# A nanobody against a Solanaceae ubiquitin-like domain-containing protein

Our target is a ubiquitin-like domain-containing protein from Solanaceae.

Target sequence: MAGGPRIRIKVESPTSKFYTEVRGNSTVKELMKIIIKVWGDEYMSVYHKSTKMKSDQPLSAYHIKDGSIVKIKIFAEPPDEPPQRPTWTRQPLASGHST

Starting nanobody, numbered sequentially like the target: QVQLQESGGGLVMTGGSLRLSCAVSGRTSSIILLAWFRQAPGKEREFVSGMSADGLIWYSADSVKDRFTISRDKTKNTVYLQMNSLKPEDTAVYYCAAIVRRRFPEFDDEKSYNYWGQGTQVTVSS

Structure prediction before any mutation:
């Protein structure tokens, strides 16, 4: 069960931004589920500053608090390589999908 | 199909508050985003505030984000726009709109909204 005070965070991609509320001890996976439910089933990586966040960790492990900004990258397929250093790069996701 | 019906508009003094309602009916399970737009006389229709159908994400235009709050009541299929600290510049017809079955929806992309209400007039006097 998630606990602690609810926090408002801003989520940013290269093309979009929006707000959501979570609890500070929510997991990164729980945040990703909120985003995926709106944007669909694309693969994503979630970052705070330059750090890629692991899905099984609580947001608090990355010092995310009220007003924090979380950045996302969306991929057309699962990333095969772990990042060697943090980068923010555009992926060719939008050109390959239709409904 | 989806039907949207706005209510709650009216005349209010500068500094006042209003709460708009949008009743949502039909195939509501297909809705991805719900939003409010407005159109003042002689101007283009513009995005005001929007939220995901489950209420978990939202976005508001910079001009209103400190004064207007979007919310919903899942039990009544109703979306609200609480408008505080109203200014004459907020005078407009306010429209409720919905996006159905769209991947990667953007809140402020007017042409992505498939369904629209008829609008409700808000008039803010000085």
């Amino acid at each position: 069960m998630a606990g602690g005070p609810r926090i408002r965070i801003k989520v940013e991609s290269p093309t979009s931004k929006f707000y959501t509320e979570v609890r500070g001890n929510s997991t990164v996976k729980e945040l990703m589920k909120i985003i995926i439910k709106v944007w669909g089933d694309e693969y994503m990586s979630v970052y705070h500053k330059s750090t890629k966040m692991k899905s099984d960790q609580p947001l608090s492990a990355y010092h995310i608090k009220d007003g924090s900004i979380v950045k996302i990258k969306i991929f057309a397929e699962p990333p095969d390589e772990p990042p060697q250093r943090p980068t923010w790069t555009r992926q060719p996701l939008a050109s390959g999908h239709s409904t | 199909q989806v039907q949207l019906q706005e209510s709650g508009g009216g005349l209010v003094m500068t500094g006042g508050s209003l709460r708009l309602s949008c009743a949502v009916s039909g195939r509501t399970s297909s809705i991805i985003l719900l939003a409010w737009f407005r159109q003042a006389p002689g101007k283009e229709r513009e995005f005001v505030s929007g939220m995901s159908a489950d209420g978990l994400i939202w976005y508001s235009a910079d001009s209103v984000k400190d004064r207007f709050t979007i919310s919903r009541d899942k039990t009544k299929n109703t979306v609200y726009l609480q408008m505080n600290s109203l200014k004459p510049e907020d005078t407009a017809v306010y429209y409720c709109a919905a996006i159905v079955r769209r991947r990667f929806p953007e809140f402020d992309d007017e042409k992505s909204y498939n369904y629209w209400g008829q609008g409700t007039q808000v008039t803010v006097s000085s």

Every structure and outcome here is a model's prediction, untested by experiment.

## F104→Y

We begin in the binder's CDR3, where F104 rests against the target's W39, E42 and I74. Predicted affinity after F104→Y stands level with that of the running best, our starting sequence. Tyrosine keeps those contacts and hydrogen-bonds to E42, but binder P105 loses its backbone hydrogen bond to W39, perhaps cancelling the gain.

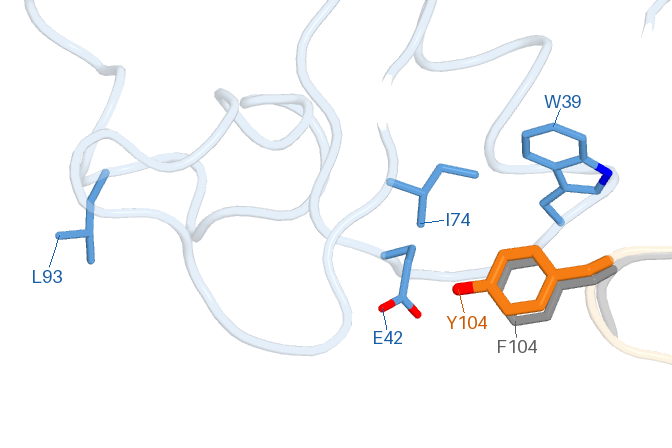
F104→Y beside target W39, E42 and I74, with the old side chain gray, the new one orange and target residues blue. These views use one predicted model apiece and draw its polar contacts as dashes; only those that persist from model to model count as bonds in the text.

## F107→I

Binder F107, also in CDR3, lies against target F18. The short version for F107→I: likely no change in binding. Isoleucine only grazes target S16 and K17, while binder L33 and I57 gain contacts with the target's helix, which may compensate.

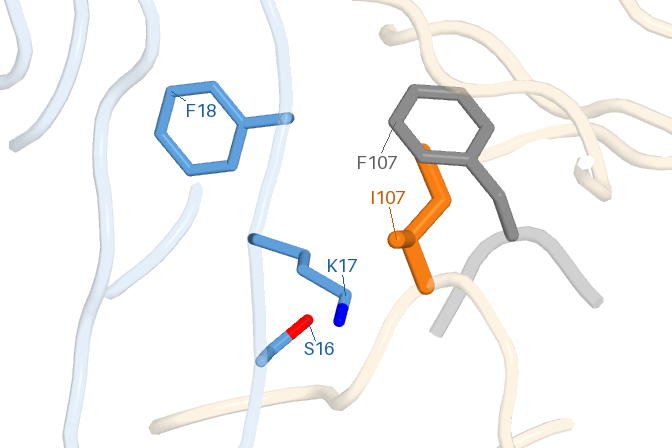
F107→I with target S16, K17 and F18.

## K111→G

Binder K111, further along CDR3, has no lasting contact with the target. Carrying K111→G, the nanobody probably binds no differently from the running best. Glycine makes no contact either, so this side chain seems dispensable.

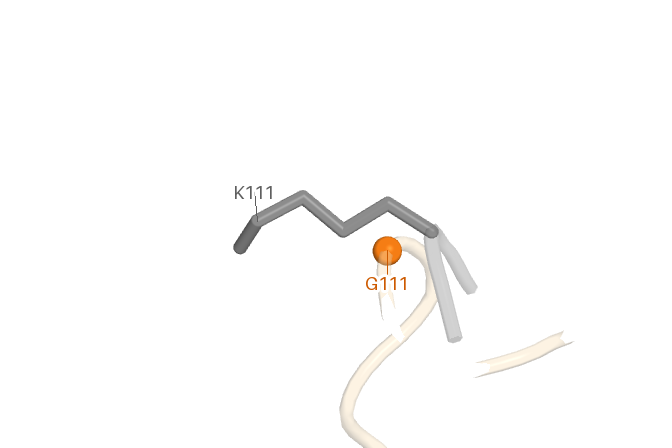
K111→G, with no target residue close enough to draw.

## W58→N

In CDR2, binder W58 covers target R8, Y19, T20 and E21, and pairs backbone to backbone with Y19. Applied to the running best, W58→N is predicted to disfavor binding strongly. No reliable pose emerges. Presumably a small, polar asparagine cannot replace the broad ring on these strands.

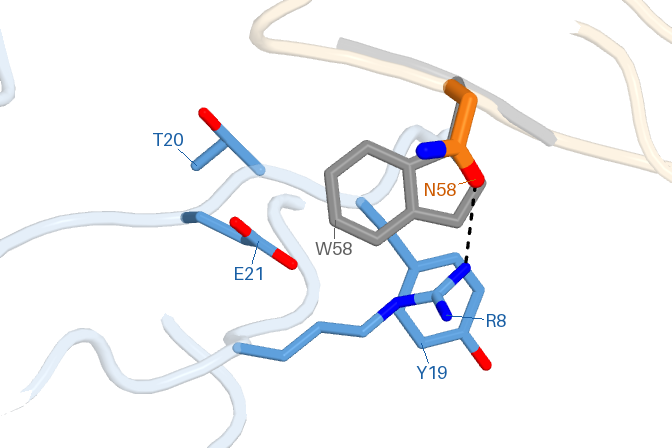
W58→N with target R8, Y19, T20 and E21.

## F104→L

Back to binder F104, against target W39, E42 and I74. The predicted effect of F104→L on binding is positive. Leucine keeps W39 and I74 but leaves E42, and binder I57 picks up target I34. A smaller, non-aromatic hydrophobe may fit here more easily. This design becomes the running best.

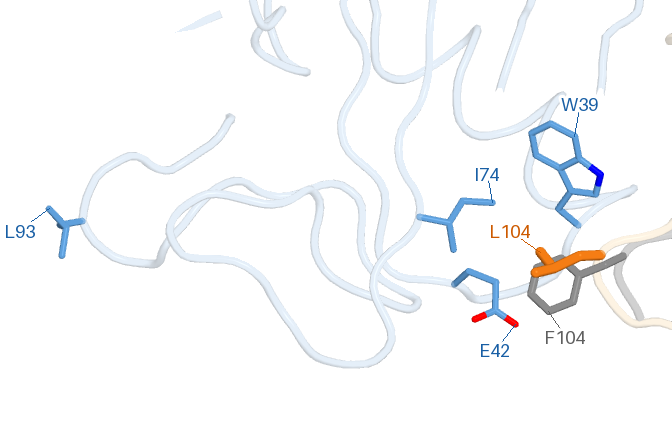
F104→L with target W39, E42 and I74.

## I57→E/E106→K

Binder I57, in CDR2, touches target F18, I34 and V38, while E106, in CDR3, just brushes target T15 and S16. Predicted affinity after I57→E/E106→K stands above that of the running best, and we carry both forward.

The pose shifts. E57 keeps isoleucine's contacts, adding a hydrogen bond to target T20 and a salt bridge to K37. K106 settles against T15 and S16. Binder L104 trades packing on target W39 for a backbone hydrogen bond, and binder F107 reaches V38, though L56 leaves I34. The new polar bonds plausibly help, but we cannot divide the credit between the replacements.

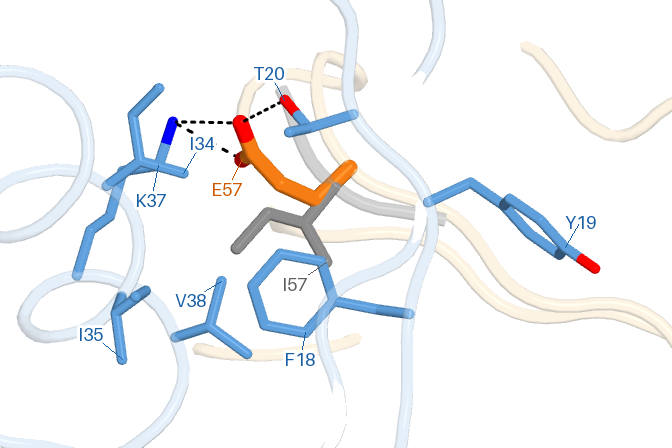
I57→E with target F18, T20, I34, K37 and V38.

## S112→D

Binder S112, in CDR3, makes no steady contact with the target. The short version for S112→D: likely better binding. Aspartate makes none either, so the contacts don't explain the gain. It joins the running best.

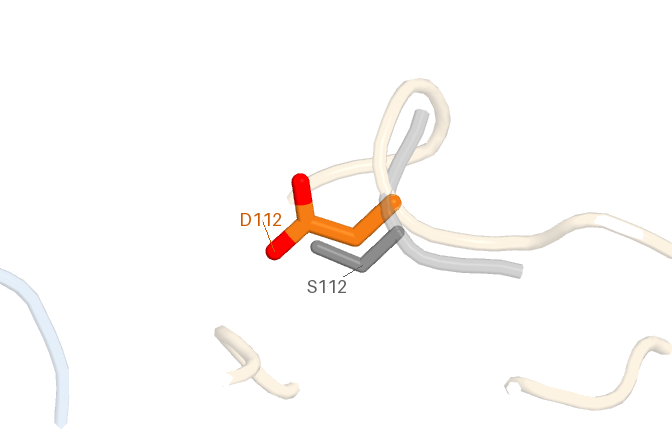
S112→D, with no target residue close enough to draw.

## Y59→F

Binder Y59, in CDR2, lies on the target's strand at K17 and Y19. Carrying Y59→F, the nanobody probably binds about as well as the running best. Phenylalanine holds the same contacts, suggesting that the hydroxyl adds little. We keep tyrosine.

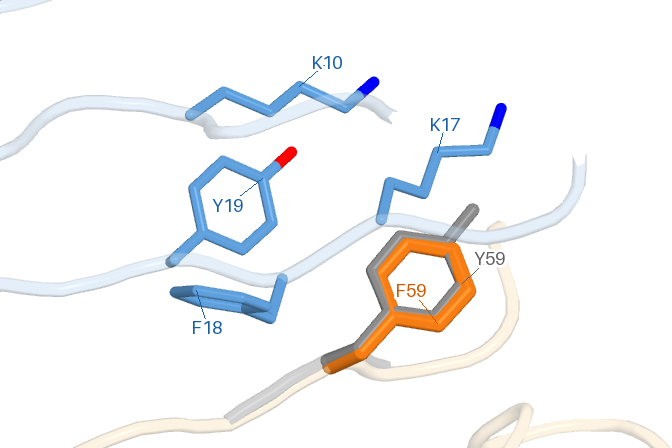
Y59→F with target K17, F18 and Y19.

## S52→F/Y59→F

Binder S52, in CDR2, only skims target V38, and Y59 lies on K17 and Y19. Applied to the running best, S52→F/Y59→F is expected to disfavor binding heavily. No dependable pose is found. Since Y59→F alone is neutral, suspicion falls on position 52, which may lack room for a ring.

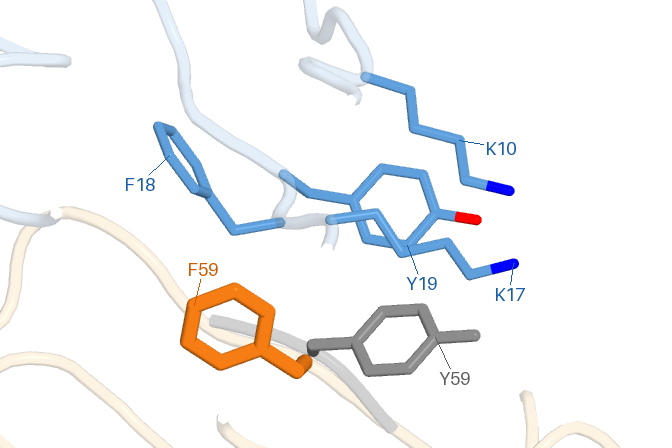
Y59→F near target K17, F18 and Y19, with the variant laid onto the earlier design's pose.

## F107→M

Binder F107 now touches both F18 and V38 on the target. The computed effect of F107→M on binding is neutral. Methionine only brushes S16 and F18, so, as with isoleucine, the ring's packing appears to be expendable.

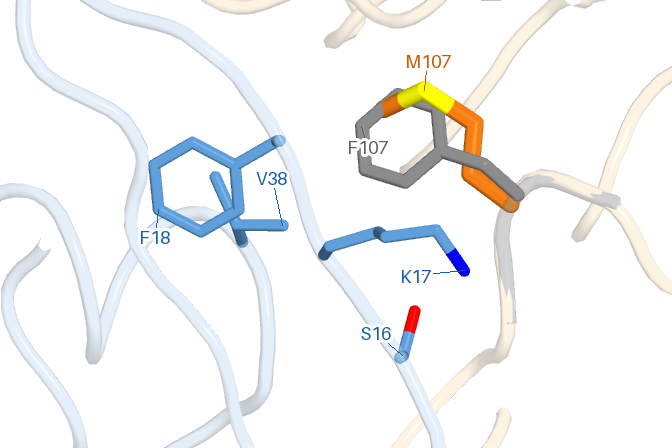
F107→M with target S16, K17, F18 and V38.

## R103→T

Binder R103, in CDR3, leans on the target's loop residue E42 and forms a salt bridge with it. Predicted affinity after R103→T stands below that of the running best. Short, uncharged threonine makes only glancing contact with target W39, E42 and S98. The lost salt bridge is the likely cost.

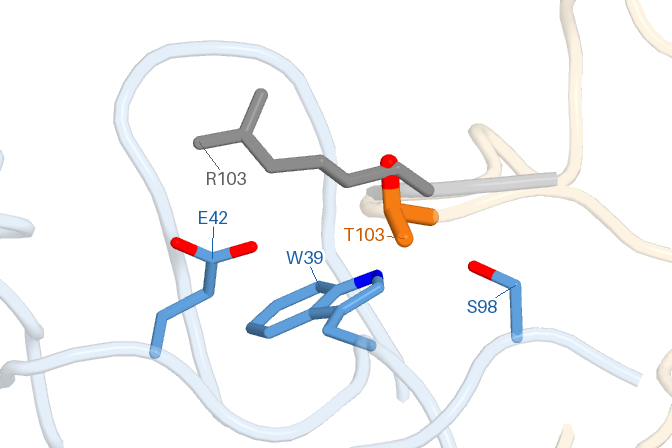
R103→T with target W39, E42 and S98.

## D54→I/E57→M

In CDR2, binder D54 and E57 both form salt bridges with target K37, and E57 hydrogen-bonds to T20. The short version for D54→I/E57→M: likely much worse binding.

I54 still touches K37, and M57 still touches F18, I34 and V38, but those polar bonds vanish, as does binder L104's backbone bond to W39. Extra hydrophobic contacts with the helix don't make up for it. K37 probably needs an acidic partner, though neither replacement is tested alone.

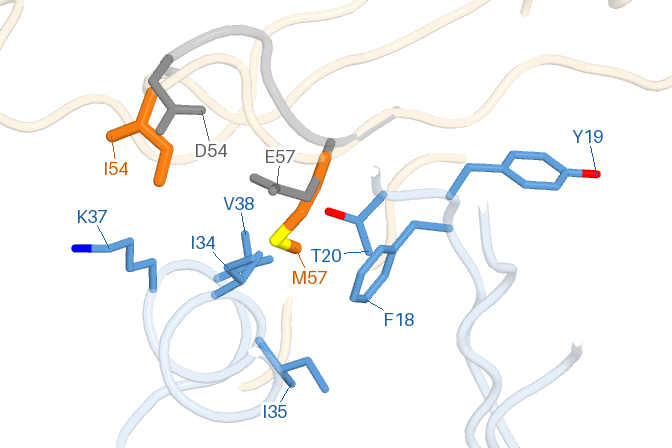
D54→I/E57→M with target F18, T20, I34, K37 and V38.

## R103→K/K106→L

Binder R103 pairs with target E42, and K106 rests on the loop at T15 and S16. Carrying R103→K/K106→L, the nanobody is probably a far weaker binder than the running best.

K103 retains the salt bridge and L106 the loop contacts, but binder residues 103 and 104 stop packing against E42, and E57 against T20. Arginine's broader tip may matter, or leucine may suit the polar loop poorly; we cannot separate the two.

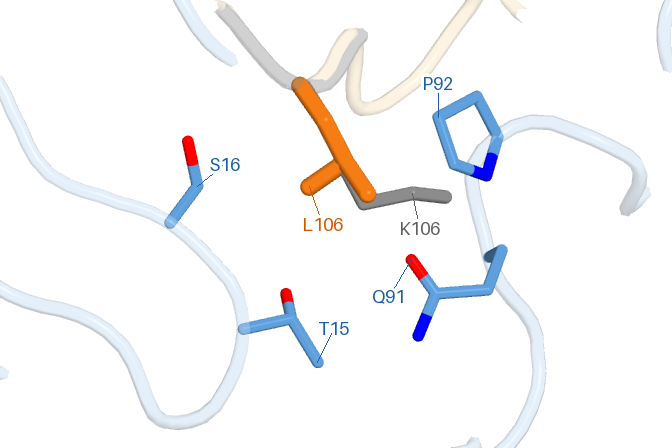
K106→L near target T15 and S16, with the old binder laid onto the new pose.

## L104→I

In the running best, binder L104 touches target W39 and E42 and shares a backbone hydrogen bond with W39. Applied here, L104→I is predicted to disfavor binding. Isoleucine keeps all of this and adds I74, so the contacts don't account for the drop. Branching next to the backbone may strain the loop.

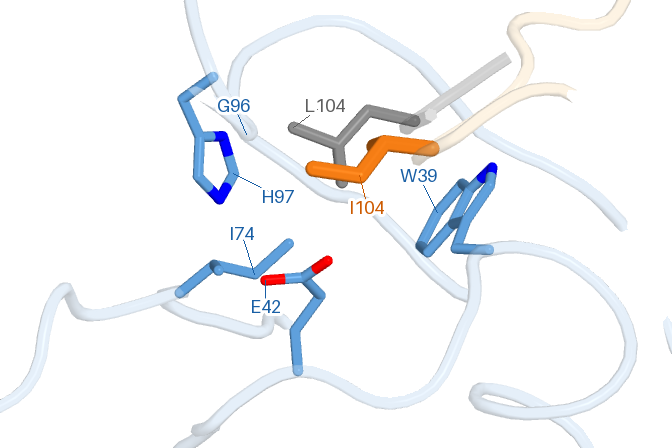
L104→I with target W39, E42 and I74.

## W58→F/L104→F

Binder W58 spans target R8, Y19, T20 and E21, while L104 sits against W39 and E42. The modelled effect of W58→F/L104→F on binding is strongly negative.

Both backbone bonds survive, but F58 loses T20 and E21, and F104 exchanges its packing on W39 and E42 for I74. Both may contribute: the ring at 58 is smaller, and position 104 reverses an earlier gain.

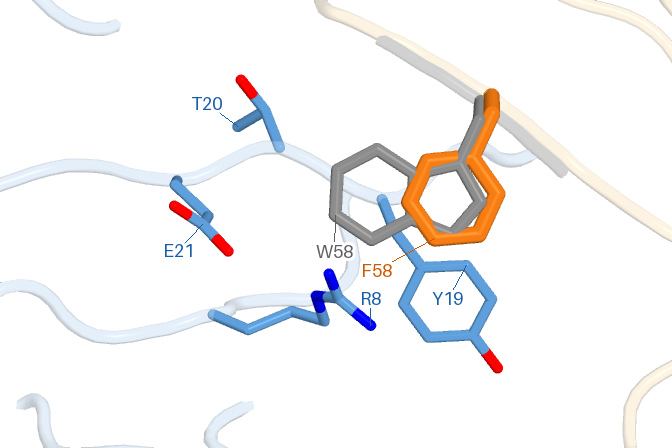
W58→F with target R8, Y19, T20 and E21.

## P105→I

Binder P105, in CDR3, sits against target W39 and hydrogen-bonds to it through the backbone. Predicted affinity after P105→I stands far below that of the running best. The model cannot place this design with confidence. Proline's rigid ring may hold the loop in shape.

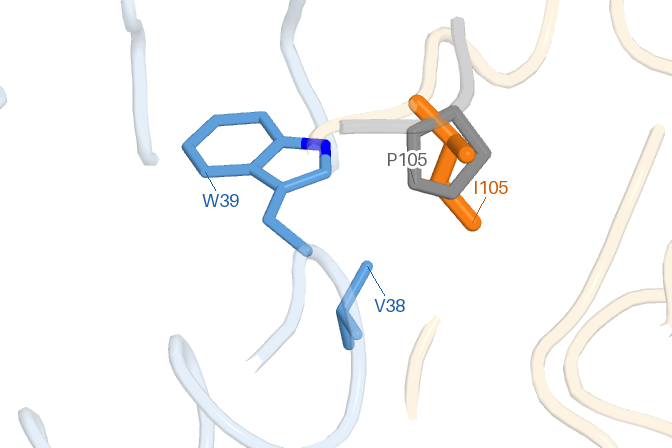
P105→I with target V38 and W39.

## Y59→Q/L104→V

Binder Y59 lies on target K17 and Y19, and L104 on W39 and E42. The short version for Y59→Q/L104→V: likely far worse binding, with no trustworthy pose. Glutamine removes an aromatic ring, and valine branches next to the backbone as isoleucine does. Either could be responsible.

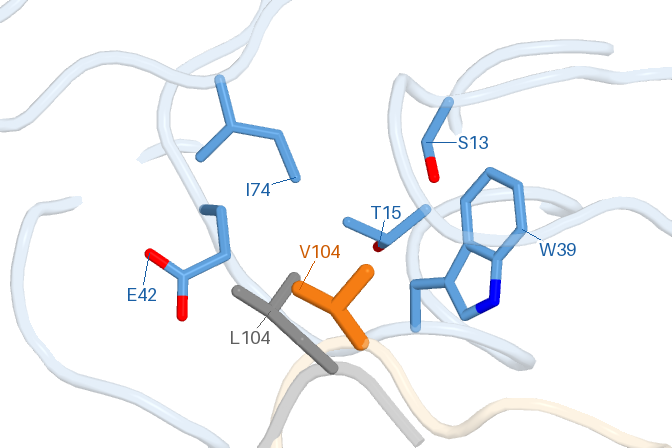
L104→V with target W39, E42 and I74.

## P105→M

We return to binder P105, against target W39. Carrying P105→M, the nanobody is probably a much weaker binder than the running best.

Methionine keeps the hydrogen bond to W39 and gains packing and a backbone bond with V38. But the pose shifts, binder E57 loses target T20, and D54 stops packing on K37. With two different hydrophobes faring badly, proline's backbone constraint looks like the important property.

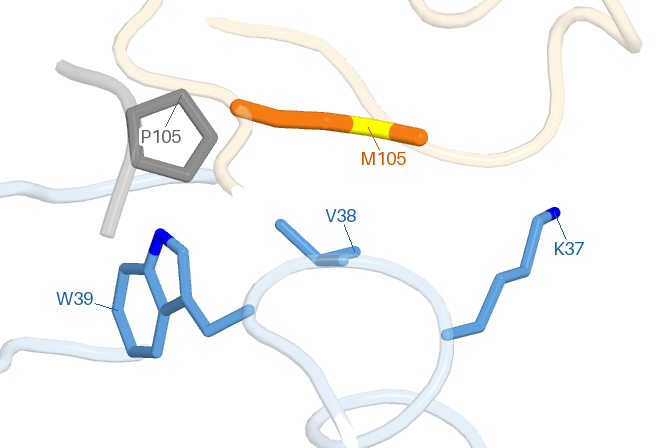
P105→M with target K37, V38 and W39.

## What this target wants

The best design carries I57→E/F104→L/E106→K/S112→D. It is predicted to bind far better than the starting nanobody, with a confidently modelled interface.

Final sequence: QVQLQESGGGLVMTGGSLRLSCAVSGRTSSIILLAWFRQAPGKEREFVSGMSADGLEWYSADSVKDRFTISRDKTKNTVYLQMNSLKPEDTAVYYCAAIVRRRLPKFDDEKDYNYWGQGTQVTVSS

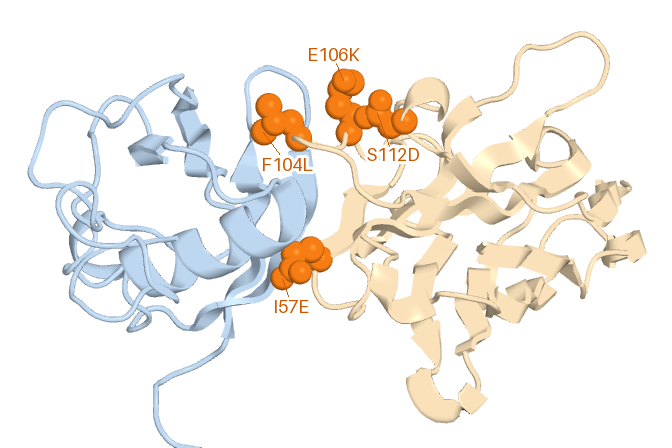
The final complex, with the target pale blue, the binder pale orange and side chains that differ from the start as orange spheres.

In CDR2, the predictions favor tryptophan at 58 and an aromatic ring at 59, lying along the target's K17–E21 strand. They favor acids at 54 and 57 facing target K37, with E57 also reaching T20.

In CDR3, they favor arginine at 103 for target E42, then leucine at 104 and proline at 105 against W39. Lysine at 106, by target T15 and S16, is supported only in combination with other changes. Aspartate at 112 helps without a visible contact, while binder positions 107 and 111 tolerate the replacements tried.

The predictions argue against shrinking binder W58, replacing P105, putting bulk at 52, branching near the backbone at 104, or trading the charged pairs for hydrophobic contact.